Variants of a minibinder against a PadR family transcriptional regulator

The target was a PadR family transcriptional regulator: MASERSDLLQGTLDMLVLKIVALEPAHGYGIAHRIQQISREVLQIQQGSLYPALHRLEKRGWLKADWRESETGRDAKFYSLTRLGRKQLESETANWARLSGAVELILKTAE

The starting design was an 80-residue minibinder: GYTADQLVRMAQRLLEYAPKLKSMSTAELEALWKAVGDVMKASEAAMEASDSLDDIRRMDYYHVKASYLHGETYAELESR

A model of the two together, with the target as the first chain:
């Protein structure tokens, strides 16, 4: 019962991660917090899903990571969007717009 | 440098702290955070240098888990 909220599909989580990192480079804790904040807590990101997603996106060359000192002086792994990652985000965003538009049309169809 | 076996074992040991973060002192959390980061960096270098697919896969598996622990430890420190 602890996971009755449905998890995001892997592709949707990946797209959201790319979007957050496109706004500004971030470490993983900040990425999850940002997704939940912007979605007004509608989307709940499990930490066990987030870090595998970051790893996957880095391996695909869509994110790159570097170790840098945060403003608090702590060395953290920050992720930034690569050129390939930006292209992927644009494609995913366009595909999502098409899908969500189609779903909305169906849902708005009068009885 | 460290072998794949050493890095995997170091990561496994550090992961035992994951359920205990809230009960750890700030000094203990700082030490854990640094140790996990050091293992992550060493694992990244070792994976890049390795010709063994098996070693790379094992180090990669625990690197992902260590990344989670590093982020959670960072978050706990920031809440103090």
């Amino acid at each position: 019962m602890a996971s009755e909220r449905s998890d995001l599909l892997q592709g949707t989580l990946d797209m959201l991660v790319l979007k957050i990192v496109a706004l500004e480079p971030a470490h993983g804790y900040g990425i999850a917090h940002r997704i939940q904040q912007i979605s007004r807590e509608v989307l709940q990101i499990q930490q066990g899903s987030l870090y595998p997603a970051l790893h996957r996106l880095e391996k695909r060359g869509w994110l790159k990571a570097d170790w840098r000192e945060s403003e608090t002086g702590r060395d953290a792994k920050f992720y930034s969007l690569t050129r390939l990652g930006r292209k992927q985000l644009e494609s995913e965003t366009a595909n999502w717009a098409r899908l969500s538009g189609a779903v909305e049309l169906i849902l708005k169809t009068a009885e | 440098g460290y072998t794949a076996d050493q890095l995997v074992r170091m990561a496994q040991r550090l992961l035992e702290y994951a359920p205990k973060l809230k009960s750890m002192s700030t000094a203990e959390l700082e030490a854990l955070w640094k140790a996990v980061g050091d293992v992550m960096k060493a694992s990244e270098a070792a994976m890049e240098a390795s010709d063994s697919l098996d070693d790379i896969r094992r180090m990669d598996y625990y690197h992902v888990k260590a990344s989670y622990l590093h982020g959670e430890t960072y978050a706990e420190l920031e809440s103090r």

All structures and outcomes here are computed predictions, and none has been confirmed by experiment.

The first step, Y74K in the binder's third helix, ranked lower than the starting design. The tyrosine had rested against the target's H27 and R74 and hydrogen-bonded to its S70. The lysine variant could not be placed on the target with confidence, so its contacts are unknown, but trading a ring for a positive charge beside an arginine was plausibly unfavorable. The start remained the working design.

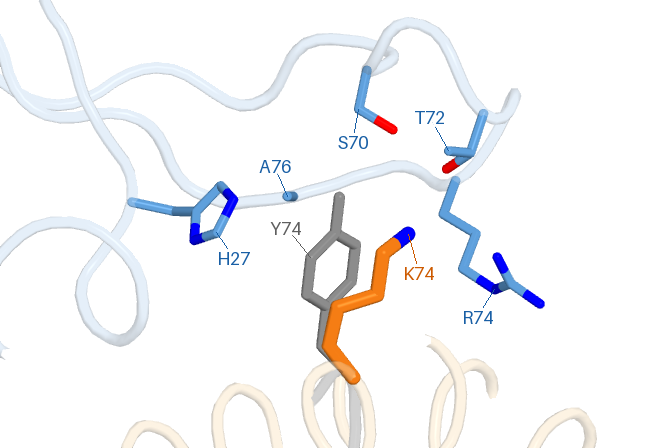
Y74K laid onto the earlier design's pose near target H27, S70, T72, R74 and A76, with the old side chain gray, the new one orange and the target's residues blue. Only one of the repeated predictions is pictured each time, with dashes for its possible hydrogen bonds; a bond that most other predictions lack is treated as absent in the text.

With Y68V, on the same helix, predicted affinity rose sharply. The tyrosine had lain against target Q47 and Y51, whereas the valine touched Q47 and G48. Further along, binder E72 now reached target Q47, and binder E78 met target Y29. This suggests that the bulky ring had been holding the helix off the surface and that a compact side chain let it settle. The variant became the working design.

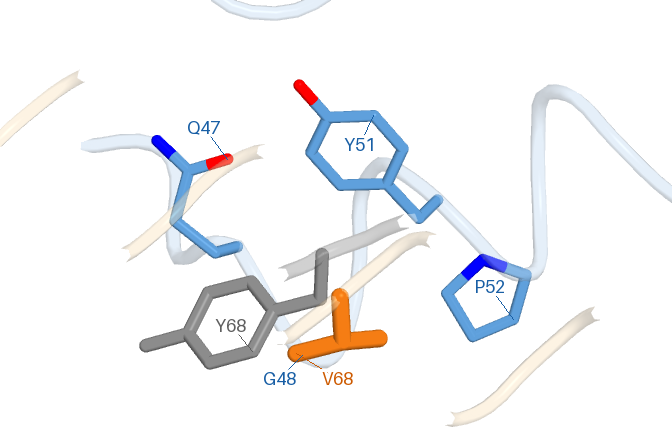
Y68V beside target Q47, G48, Y51 and P52.

G71N, about a turn further on, was much less likely to bind, by the model, and was dropped. The glycine had only grazed target Q47 and Y51, and the asparagine variant had no reliable bound arrangement. A glycine with so little contact can look like an empty space to fill, but it may instead mark where a helix passes too close for a side chain.

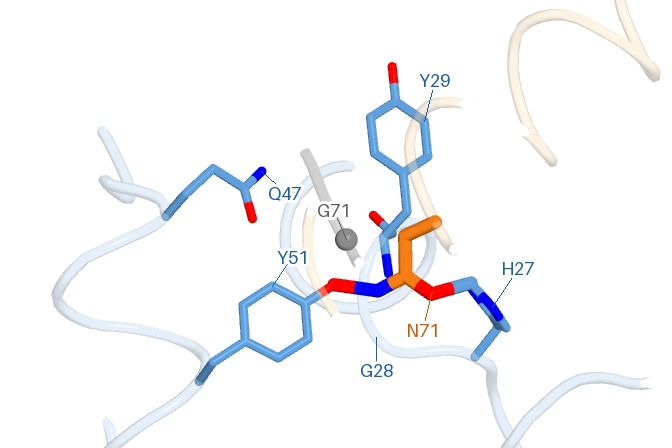
G71N with target H27, G28, Y29, Q47 and Y51.

Near the binder's C-terminus, E78W underperformed the working design in silico. The glutamate had leaned on target Y29 and formed a salt bridge with target R74. Tryptophan kept the Y29 contact and spread onto target E71 and T72, but the bridge was gone, and binder Y74 no longer lay against R74. The added surface apparently did not repay those losses, and E78 stayed.

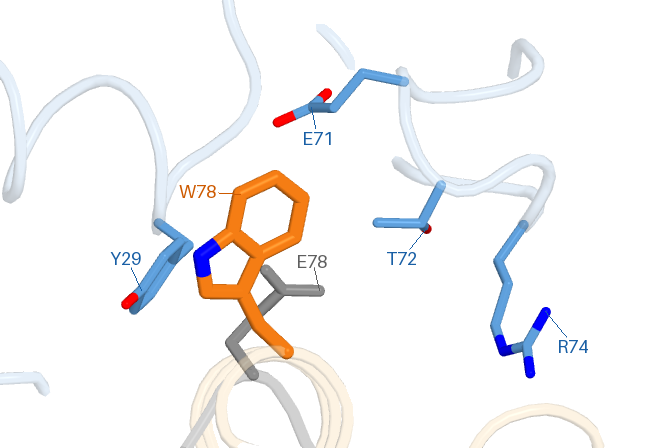
E78W among target Y29, E71, T72 and R74.

E30D, in the second helix, left predicted affinity about where it was. Aspartate is one methylene shorter than glutamate, yet it made the same salt bridge to target R74. The long, flexible arginine could presumably meet either acid. The working design kept E30.

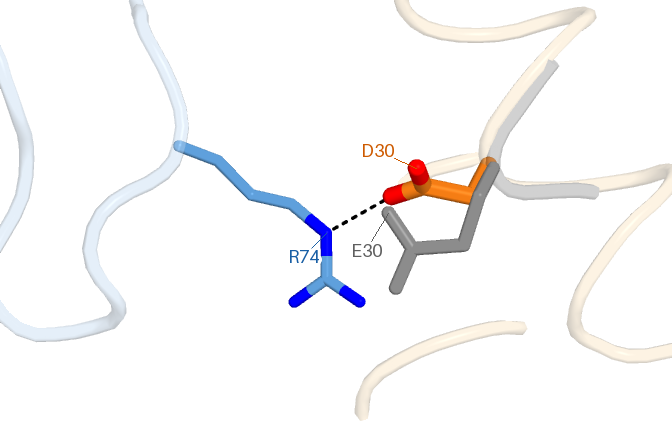
E30D next to target R74.

G71V ranked far lower than the working design and was set aside. Where glycine had brushed target Q47 and Y51, the valine variant gave no trustworthy placement. Valine is nonpolar and asparagine polar, so their shared outcome pointed to a lack of room more than to polarity.

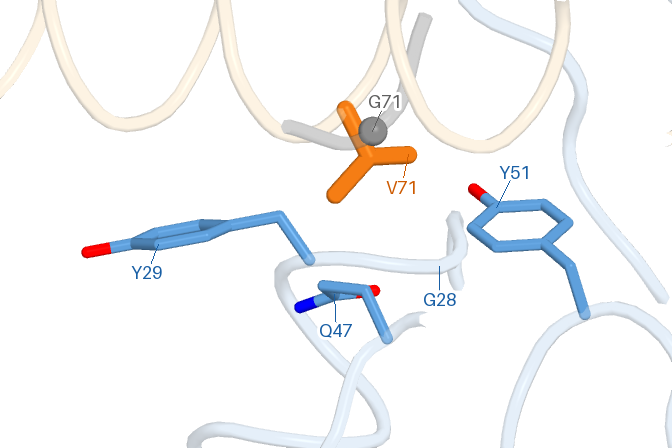
G71V near target G28, Y29, Q47 and Y51.

Predicted affinity fell with E78S, which was not kept. Serine still touched target Y29 but could not replace the salt bridge to target R74, and binder Y74 lost a hydrogen bond to target T72. A small neutral residue had now fared poorly here, as had a large one, implicating the missing charge.

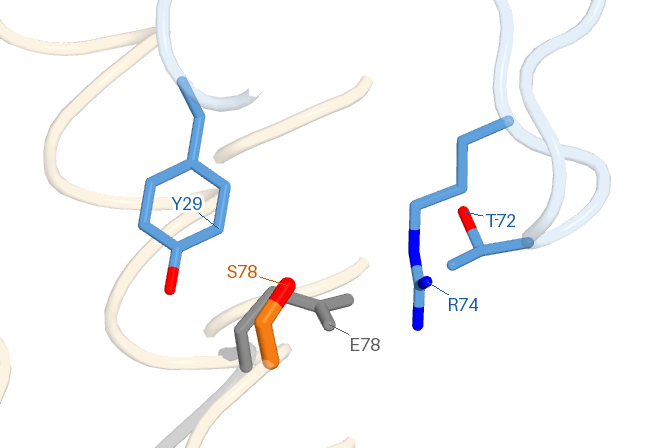
E78S with target Y29, T72 and R74.

Reversing that charge with E78R gave a variant predicted to bind worse than the working design. The arginine lay against target Y29 and T72 and found its own salt bridge, to target E71. One ion pair was evidently not worth another: all three replacements gave up the link to target R74, which is the simplest explanation for their ranking. Glutamate was retained.

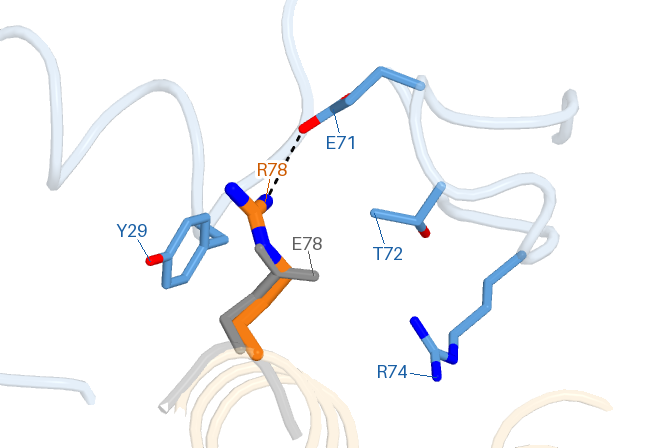
E78R alongside target Y29, E71, T72 and R74.

M40F, in the second helix, ranked lower and was discarded. Methionine had sat against target W67, and phenylalanine touched both W67 and target K77. Elsewhere, however, binder D60 lost its salt bridge to target K59, binder W33 its contact with target D75, and binder Y74 its hydrogen bond to target T72. Binder E44 also came close to the like-charged target E58. The rigid ring may have shifted the binder where a flexible methionine could adapt.

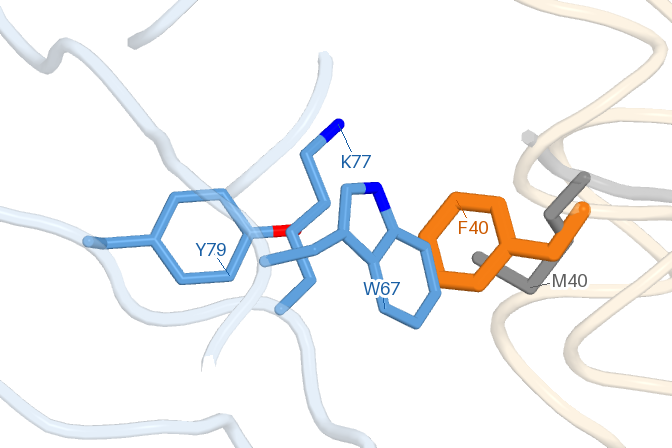
M40F beside target W67, K77 and Y79.

Late in the third helix, L77Y made the design less likely to bind, by the model. Leucine had nestled against target R74, while tyrosine merely skimmed target T72. The neighboring binder Y74 lost its packing with R74 and its hydrogen bond to T72, and binder W33 parted from target D75. An arginine offers a nonpolar stem as well as a charge, and leucine probably suited it better. L77 stayed.

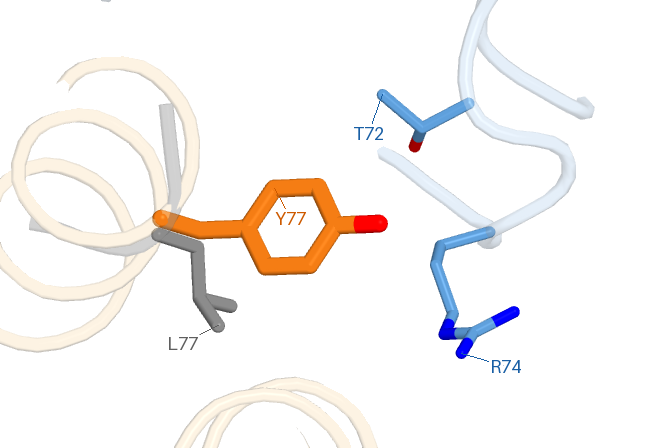
L77Y with target T72 and R74.

V64Y, earlier in that helix, underperformed by a wide margin in silico and was rejected. The valine had fitted against P52 and H55 on a target helix. No dependable complex emerged with tyrosine, so the cause is uncertain, though the ring was probably too large for that spot.

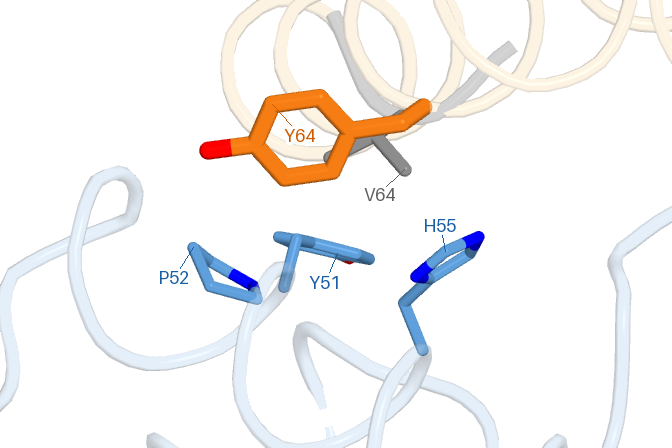
V64Y near target Y51, P52 and H55.

S67M, in the middle of the third helix, was predicted to bind better. Serine had touched only target Y51, whereas methionine spanned Y51 and H55. Binder D60 also gained packing against H55, and binder E78 a hydrogen bond to target T72. A long, pliable, nonpolar chain likely covered the two rings better than a short polar one. The mutation joined Y68V in the working design.

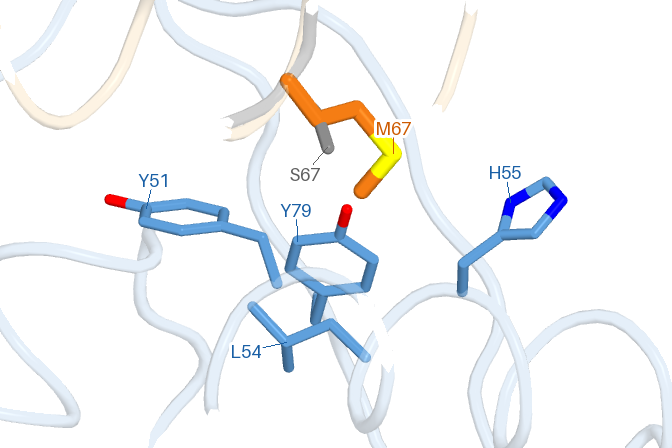
S67M among target Y51, L54, H55 and Y79.

One turn back, H63Y outperformed that new working design in silico and was carried forward. Histidine had hardly reached target H55 and K77. Tyrosine lay against H55 and hydrogen-bonded to K77, so its extra length seems to have put both ring and hydroxyl to use. Binder E44 gained packing against target W67, although the hydrogen bond from binder E78 to target T72 was lost.

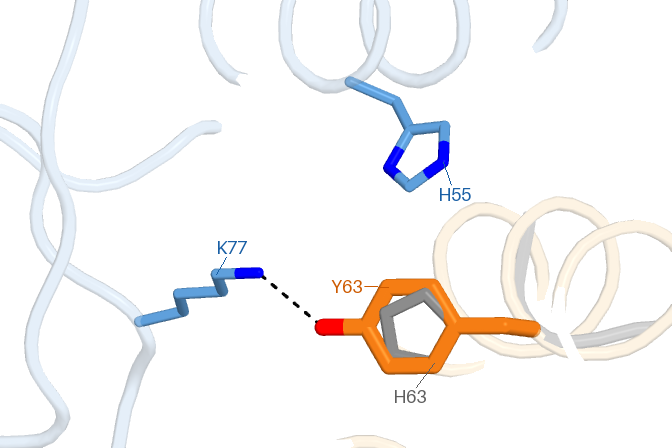
H63Y with target H55 and K77.

With G71D, predicted affinity fell steeply. In place of the glycine's faint contacts, aspartate pressed against target Y29 and Y51 and hydrogen-bonded to both, in the case of Y29 through the backbone. Meanwhile binder V68 lost touch with target G48, and binder E78 with Y29. As with asparagine and valine, the likely problem was a side chain wedging the helix away, perhaps compounded here by partial burial of a charge. Glycine remained.

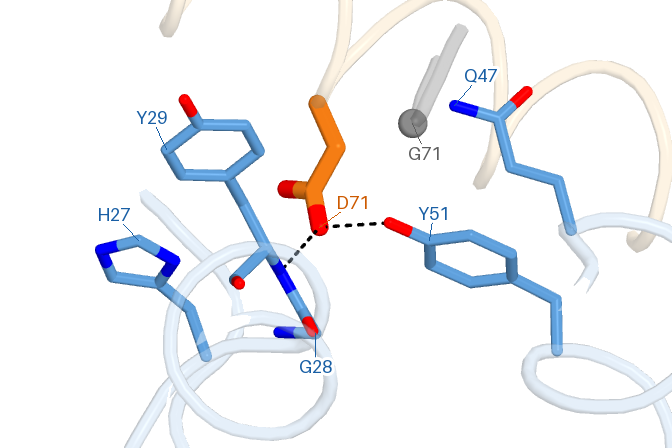
G71D beside target H27, G28, Y29, Q47 and Y51.

W33L, in the second helix, ranked higher and entered the working design. Tryptophan had covered target R74 and A76, and leucine kept only the R74 contact, which by itself does not explain the gain. On the third helix, though, binder Y74 now packed against target S70, and binder E78 both touched and hydrogen-bonded to target T72. Removing bulk may have let these neighbors seat more closely.

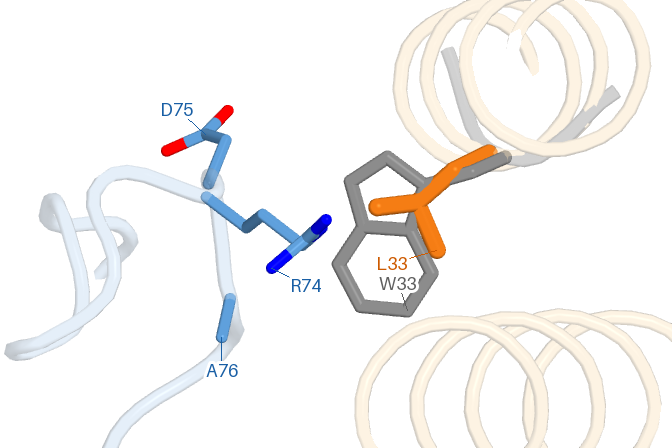
W33L near target R74, D75 and A76.

M67L ranked about level with the working design. Leucine held on to target Y51 but gave up the methionine's contact with target H55, while binder V68 picked up target P52. The loss and gain may have offset each other, and methionine was kept.

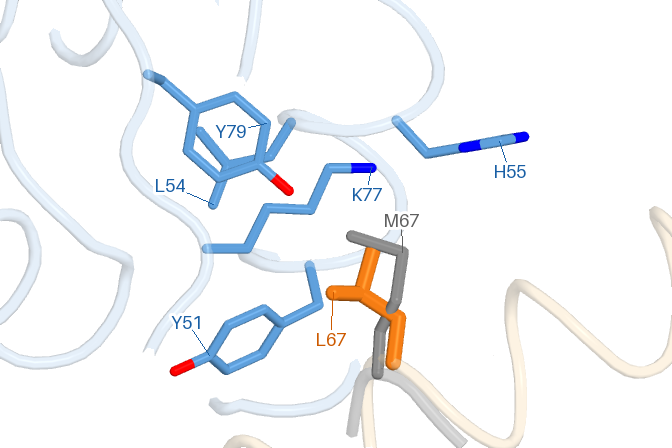
M67L with target Y51, L54, H55, K77 and Y79.

The best design overall combined Y68V, S67M, H63Y and W33L. It had a confidently modelled interface and was predicted to bind far better than the start. Its sequence was: GYTADQLVRMAQRLLEYAPKLKSMSTAELEALLKAVGDVMKASEAAMEASDSLDDIRRMDYYYVKAMVLHGETYAELESR

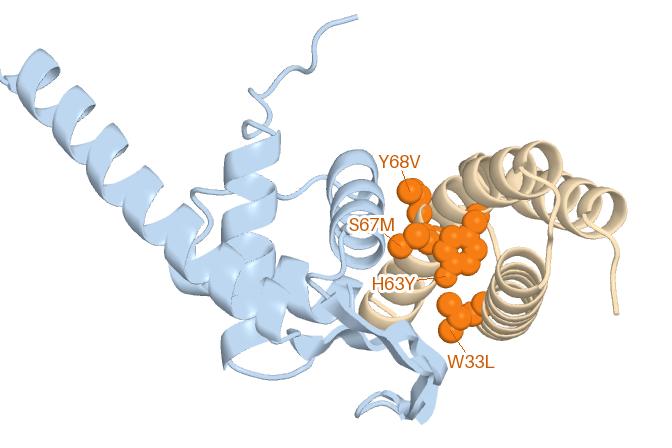
The whole final complex, with the target pale blue, the binder pale orange and the side chains that differ from the start as orange spheres.

Against this target, the predictions favored a binder whose third helix lies close along the surface. Facing the target helix that carries Q47, Y51, P52 and H55, that meant glycine at binder position 71 and compact valines at 64 and 68, the latter perhaps mainly for the room it leaves. Longer side chains paid off just beside these: methionine or leucine at 67 against target Y51, and tyrosine at 63 reaching target H55 and K77.

Around target R74, the predictions favored acids together with nonpolar packing: glutamate at binder position 78, either acid at 30, tyrosine at 74, and leucines at 33 and 77. Target W67 was better served by methionine than by phenylalanine at binder position 40. Binder K41, E44 and H70 also met W67, and binder K41, E44 and D60 paired with target D75, K77 and K59 respectively, though none of these was varied.

The changes to avoid, by the model, were added bulk at binder position 71, lysine at 74, loss of the acid at 78, and large aromatic rings at 33, 40, 64, 68 or 77. New contacts at a mutated residue were a poor guide when they came at the expense of contacts elsewhere.